# Mutations in a minibinder against a GCN5-related N-acetyltransferase

The target is a GCN5-related N-acetyltransferase from Photobacterium leiognathi.

Target sequence: MIKECEAMVSRPYLLCFKSDDSKYVVKGYYTLGSHSLEKVELRGNTKRNCPYKSAPAIIIGKLAVCESVQGQKLGMRLLSHAIKTSHAASKAVGVYALVLHARKGTESFYEQAGWIRGKFDDSLFIYPLKQYENEMKKLYLSRL

Starting binder sequence: DESYEEESIFNKEEEKDKDFRVSAYEKDGYLIVKLRVRKKGGKEWTESKAKVKQLASSPYDYV

Backbone model:
């Protein structure tokens, strides 16, 4: 996947343990890219508030974690990092949501993480950036 | 492995004093990730290889 990075169509992110200056142990991996989200895949207020038929999105092109007992925890860390990174990027360019295509059998992982399944594409999962802002507001208020 | 607590999630372009080569390919339902690291200006690569289970995959076809 080095060619995608060199062509500037994908940005890889690595979850690593670092034991010294050049010793890295990879535990997870994800990529970000630009994408187009079809409004028809949305539901409820997220659909009603979408002003375009094809909205700007960020895609998690790949997401993978080691099979250790901590695999689900590491997957959630990668998802959280991807959402935070994409939210920061949305301050420079318009982005409505993150999207990804779930591997078969992983759908409940994304549903538990608050992702919304696409209406027509069974593999599509959507995380509106407004949802991230709402969740961060709730987290802040719960500490008060 | 779990004794290491210095985890980081990073884009390879954010590291200023190192060169990274990242490659990944699919094998038997897993993603094989190879990471090569060296100090900028150096010649010797240190390689690590990880087998990771895919939770999401790209809809794009390679040409």
């Amino acid at each position: 996947m080095i060619k995608e990075c060199e062509a500037m169509v994908s940005r890889p992110y690595l979850l690593c343990f670092k034991s010294d200056d050049s010793k890295y142990v990879v535990k997870g991996y994800y990529t970000l890219g630009s994408h187009s989200l079809e409004k028809v895949e949305l539901r409820g207020n997220t659909k009603r508030n979408c002003p375009y038929k094809s909205a700007p999105a960020i895609i998690i092109g790949k997401l993978a974690v080691c099979e250790s007992v901590q695999g689900q925890k590491l997957g959630m860390r990668l998802l959280s990092h991807a959402i935070k990174t994409s939210h920061a990027a949305s301050k420079a360019v318009g982005v409505y949501a993150l999207v990804l295509h779930a591997r078969k059998g992983t759908e409940s992982f994304y549903e538990q993480a608050g992702w919304i399944r696409g209406k027509f594409d069974d593999s599509l999962f959507i995380y509106p950036l407004k949802q991230y802002e709402n969740e961060m507001k709730k987290l802040y208020l719960s500490r008060l | 492995d779990e004794s290491y607590e210095e985890e980081s999630i990073f884009n390879k372009e954010e590291e200023k004093d190192k060169d990274f080569r990242v490659s990944a390919y699919e094998k038997d339902g897993y993603l094989i990730v190879k990471l090569r690291v060296r100090k900028k200006g150096g010649k010797e690569w240190t390689e690590s290889k990880a087998k990771v289970k895919q939770l999401a995959s790209s809809p794009y076809d390679y040409v």

All structures and effects here are computed predictions, not laboratory measurements.

## D1I and S57H

What do D1I, at the binder's N-terminus, and S57H, in strand 4, do to the starting design?

Prediction: Predicted affinity holds level. Position 1 has no lasting contact as either residue. H57 keeps the backbone hydrogen bond to target H101 and adds packing against H101 and R103, while binder Y60 loses target I59. The starting design remains the parent, the best so far and the basis of the next candidate.

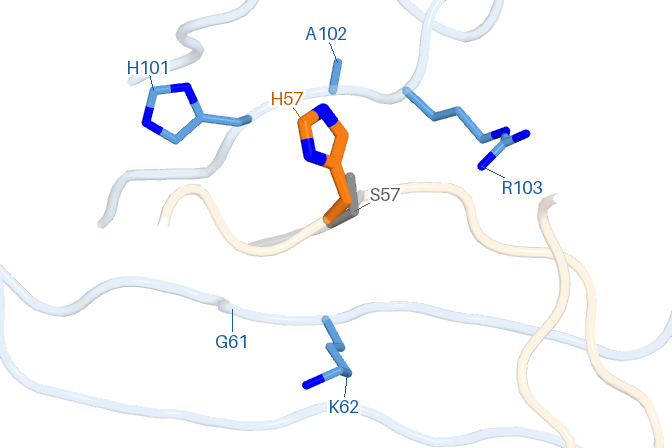
S57H, with the old side chain gray, the new one orange, and target residues including H101 and R103 blue. Each close-up shows one of several predicted models, with close polar atoms joined by dashes; the text counts only contacts that most of the models share.

## F10M and Y30K

How does a candidate fare with F10M in strand 1 and Y30K in strand 3?

Prediction: It is predicted to bind about as well as the parent, which stays. M10 retains backbone pairing with target L14 and packing on C16 and Y24, but no longer packs on L14. K30 gives up the tyrosine's hydrogen bond to target E67. New hydrogen bonds from binder S48 and Q54 may compensate.

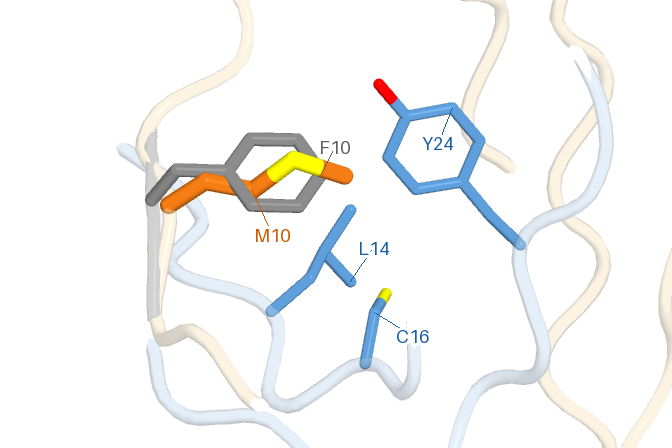
F10M beside target L14, C16 and Y24.

## A56F

What follows from A56F in strand 4?

Prediction: The candidate is predicted to bind worse and is dropped. A56 pairs with the backbone of target L63, hydrogen-bonds to Y110 and rests against L100. The mutant cannot be placed reliably, so its contacts are unknown; a rigid ring may be too bulky here.

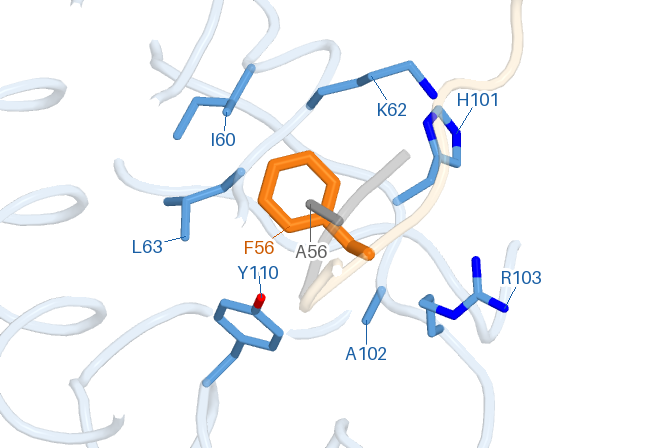
A56F among target residues including K62, L63, H101 and Y110.

## E2Q

Does removing a charge near the N-terminus with E2Q matter?

Prediction: Computed binding is essentially unchanged, and the parent stays. Neither side chain makes a stable contact with the target.

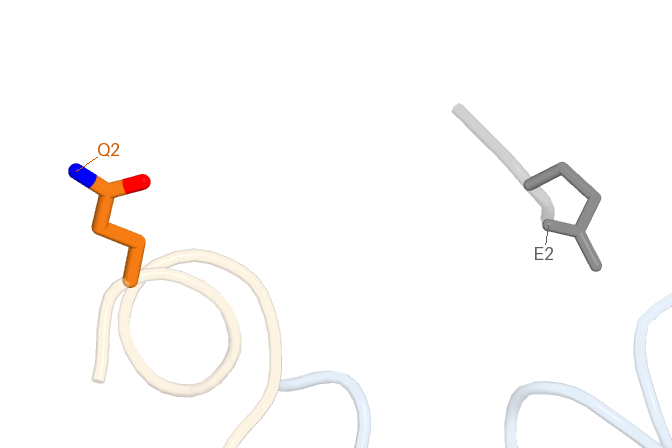
E2Q, with the old binder laid onto the new pose and no target residue near enough to draw.

## D1H

What does D1H do at the start of the chain?

Prediction: The candidate comes out level in the prediction and is not kept. Histidine, like aspartate, finds no steady partner. Elsewhere, binder E5 gains target F17 and binder Y60 loses target I59.

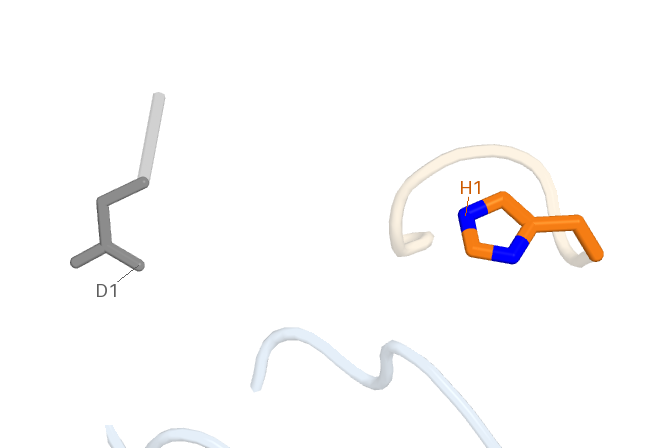
D1H, with the old binder overlaid on the new pose and no target residue in range.

## Y30L

How does Y30L in strand 3 compare with the parent?

Prediction: Predicted affinity is about the same, so Y30 stays. Tyrosine packs against target E67 and hydrogen-bonds to it, whereas leucine has no lasting contact. That interaction appears dispensable.

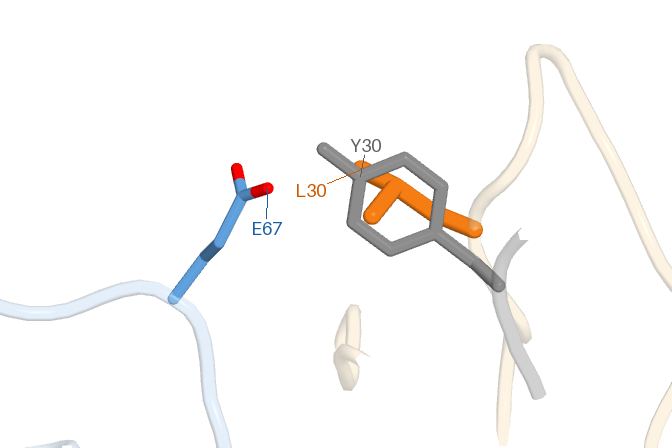
Y30L beside target E67.

## K12P

What is the effect of K12P, in the loop after strand 1?

Prediction: Predicted affinity rises, and this candidate becomes the parent. The lysine only grazes target C5, while the proline lies against target P12 and L14. Binder E13 also gains target P12, though binder Y60 loses target I59. The compact, nonpolar ring probably suits this hydrophobic patch and may stiffen the loop.

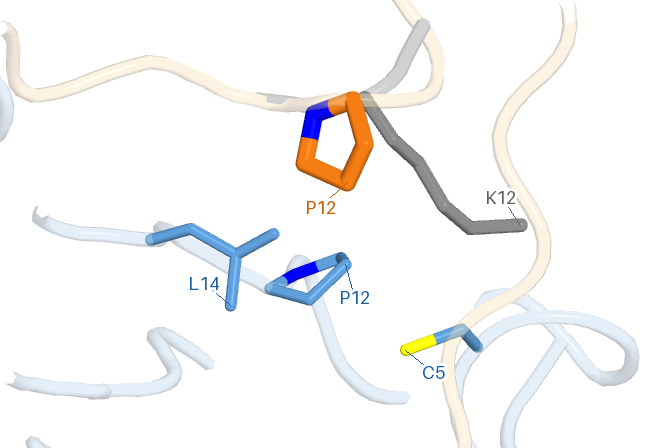
K12P with target C5, P12 and L14.

## A56N

What happens with A56N in strand 4?

Prediction: Modelled binding hardly moves, and A56 is retained. In place of alanine's contacts, asparagine hydrogen-bonds to the target backbone at I60, G61 and L63 and packs on K62 and L63. Among other shifts, binder S58 loses its backbone bond to target G61, so gains and losses may cancel.

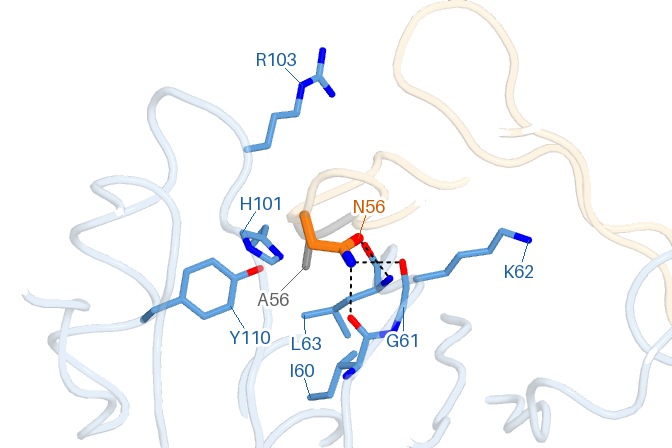
A56N with target residues including I60, G61, K62 and L63.

## V52L

How does the complex respond to V52L in strand 4?

Prediction: The mutation is predicted to stabilize the complex and joins the parent. Valine touches target A64 and V65; leucine keeps both and also reaches G28 and C66, probably filling the space more fully. Contacts shift elsewhere too: binder Y4 gains target F17, for example, and binder A56 loses its bond to target Y110.

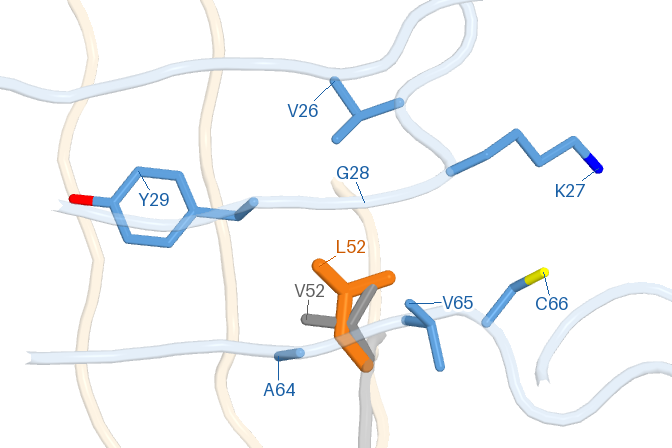
V52L with target residues including G28, A64, V65 and C66.

## S3Y

What does S3Y do in the N-terminal loop?

Prediction: Expected affinity stays level, and the parent stands. Tyrosine, like serine, only brushes target S19, so its extra surface appears to go unused.

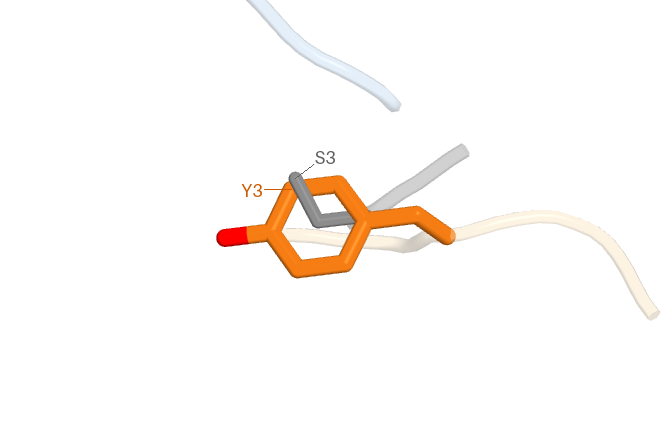
S3Y, with no target residue close enough to show.

## E5R

Does reversing a charge in the same loop with E5R change anything?

Prediction: The candidate is predicted to bind much like the parent and is set aside. E5 makes a backbone hydrogen bond with target K18. R5 instead leans on target F17, which binder Y4 lets go, suggesting an even trade.

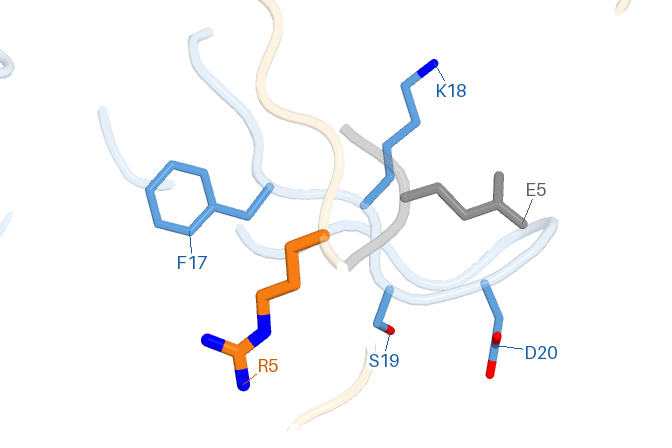
E5R near target F17, K18, S19 and D20.

## Y4R and A50T

What comes of pairing Y4R, in that loop, with A50T in strand 4?

Prediction: Predicted affinity neither rises nor falls, and neither mutation is kept. Y4 lies against target F17, K18, S19 and V25, while R4 holds none of them. T50 touches target V26 as alanine does. The tyrosine's contacts seem to count for little, although the two effects are not separated.

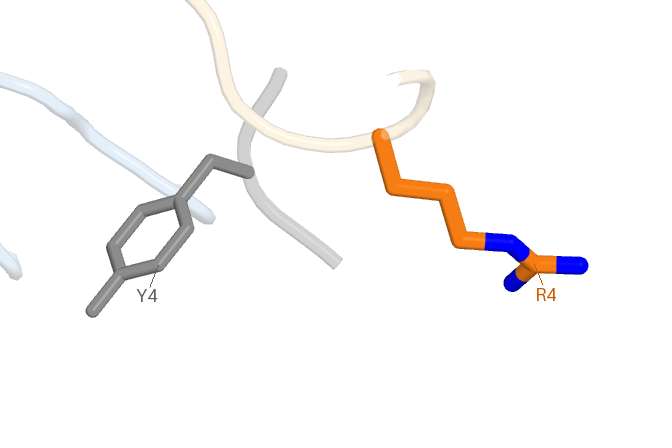
Y4R, with the old binder superposed on the new pose and no target residue near enough to draw.

## K18Q

How does the binder fare with K18Q in strand 2?

Prediction: It ties with the parent in the prediction, so lysine stays. Binder K18 packs on target D21 and Y24 and forms a salt bridge with D21, but sits near the target's own K18. Glutamine hydrogen-bonds to target Y24 instead. Losing an attraction and a repulsion together may balance out.

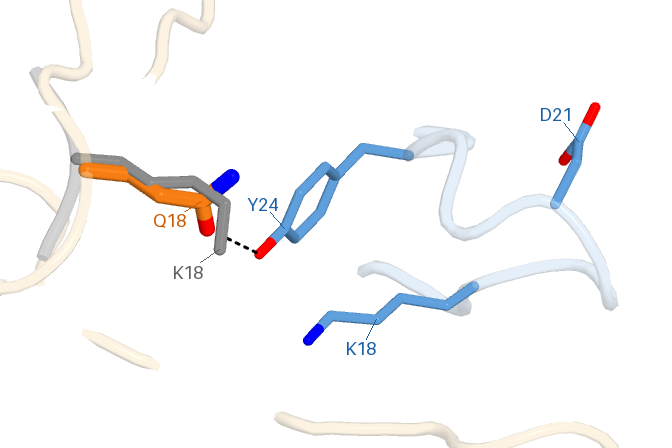
Binder K18Q with target K18, D21 and Y24.

## K53Y

What is the result of K53Y in strand 4?

Prediction: No real change in binding is predicted, and the parent is kept. Both residues pair with the backbone of target V65, and the tyrosine's added contact with target E67 seems to contribute little.

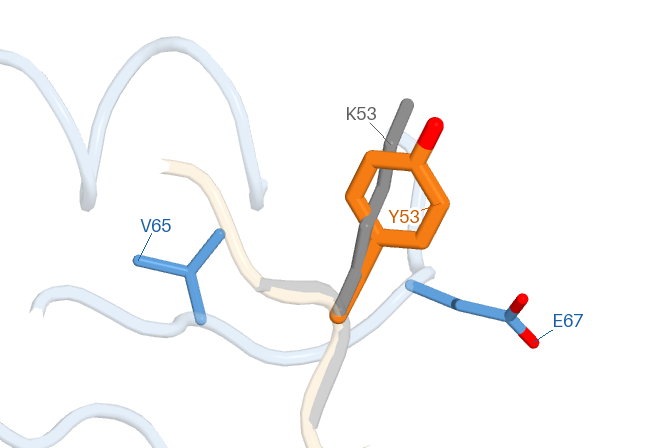
K53Y beside target V65 and E67.

## L55F

How does L55F, further along strand 4, compare?

Prediction: Computed affinity is similar, so L55 remains. Phenylalanine preserves leucine's backbone bonds to target L63, R103, T106 and Y110 and its packing on L63, V65 and F109, adding packing on T106. Leucine apparently fills the site well enough.

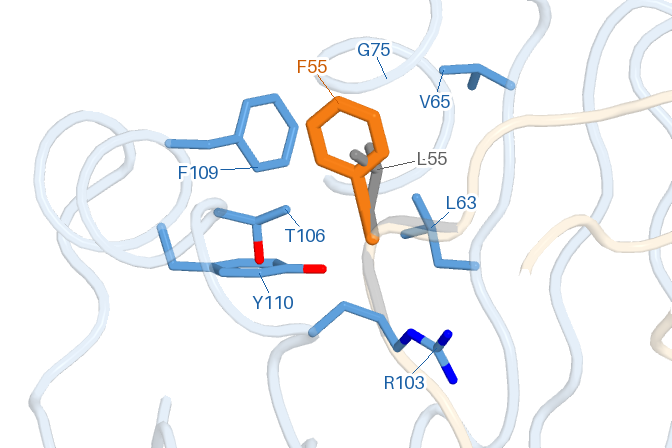
L55F among target residues including L63, V65, T106 and F109.

## V33L and Q54I

What do V33L in strand 3 and Q54I in strand 4 do together?

Prediction: The candidate is predicted to bind more tightly and becomes the parent. V33 touches target Y29, and L33 reaches V26 as well. Q54 rests on target R103, while I54 spans K62 and R103, whose long aliphatic stems can suit a nonpolar neighbour. Target K62 also gains a salt bridge with binder E26 and a hydrogen bond with binder S57, though some packing is lost elsewhere. Neither mutation can be credited alone.

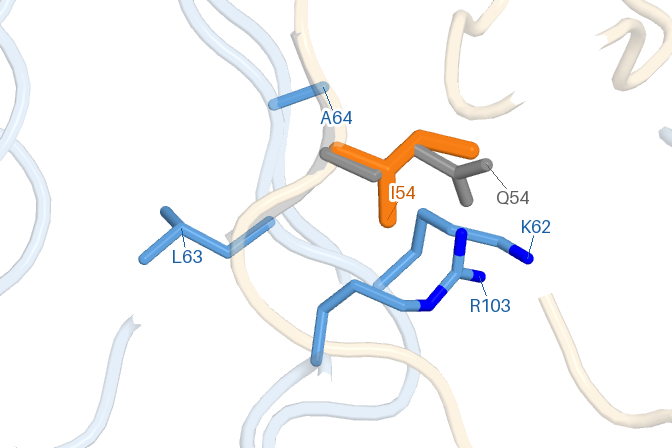
Q54I with target K62, L63, A64 and R103.

## I9L

Does moving a side-chain branch with I9L in strand 1 matter?

Prediction: Modelled affinity holds steady, and I9 stays. Both isomers contact target L15, L78 and H81, with leucine exchanging R77 for L14. Either shape seems to fit.

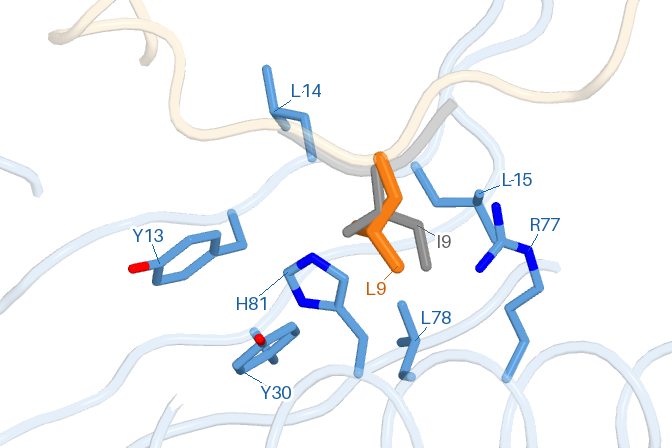
I9L with target residues including L14, L15, R77, L78 and H81.

## A24L

What happens with A24L in strand 2?

Prediction: The candidate comes out even in the prediction and is not adopted. Alanine scarcely reaches target M1, whereas leucine packs on target I2 and Y29. Losses elsewhere, including the salt bridge from binder K18 to target D21, may offset the gains.

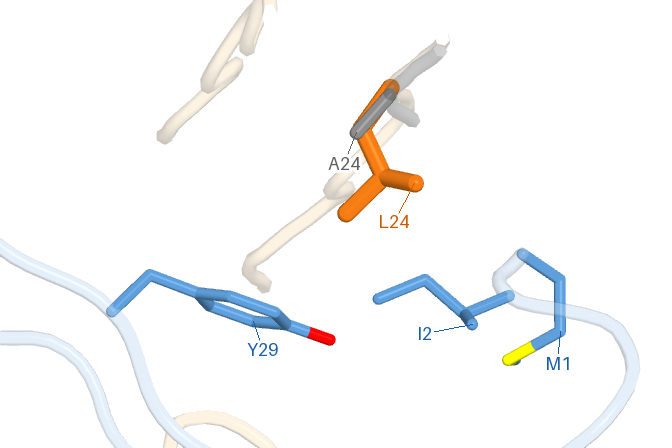
A24L with target M1, I2 and Y29.

## The final design

The best design carries K12P, V33L, V52L and Q54I. It is predicted to bind far better than the start, with a confidently modelled interface.

Final sequence: DESYEEESIFNPEEEKDKDFRVSAYEKDGYLILKLRVRKKGGKEWTESKAKLKILASSPYDYV

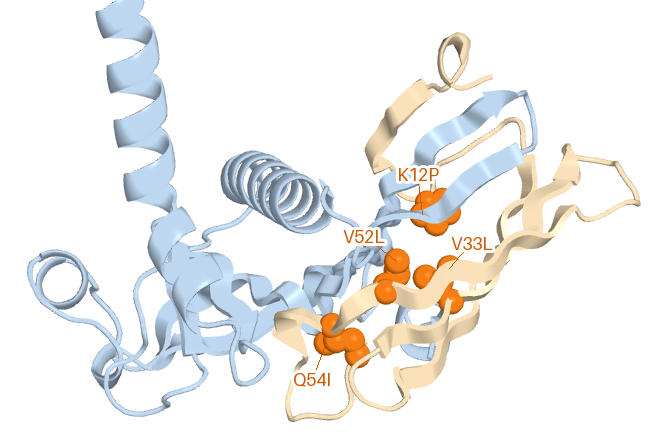
The final complex, with the target pale blue, the binder pale orange and side chains that differ from the start as orange spheres.

## What this target wants from a binder

The predictions favor two stretches of backbone pairing: binder strand 1 along target L14 to K18, and strand 4 along target L63, V65, H101 and R103. Hydrophobic side chains accompany them, with isoleucine or leucine at binder position 9 and leucine or phenylalanine at 55. Binder F10, F20, L35 and V37 cover target Y24.

Predicted gains come with modest nonpolar additions: proline at binder position 12 against target P12 and L14, leucine at 52 between target G28 and C66, and, as a pair, leucine at 33 over target V26 and Y29 with isoleucine at 54 along target K62 and R103.

Extra contacts alone do not ensure a predicted gain, as binder positions 24, 53 and 55 show, and the mutations tried in the first five residues bring none. At binder position 56, the predictions favor a small residue, alanine or asparagine, and argue against a bulky ring such as phenylalanine.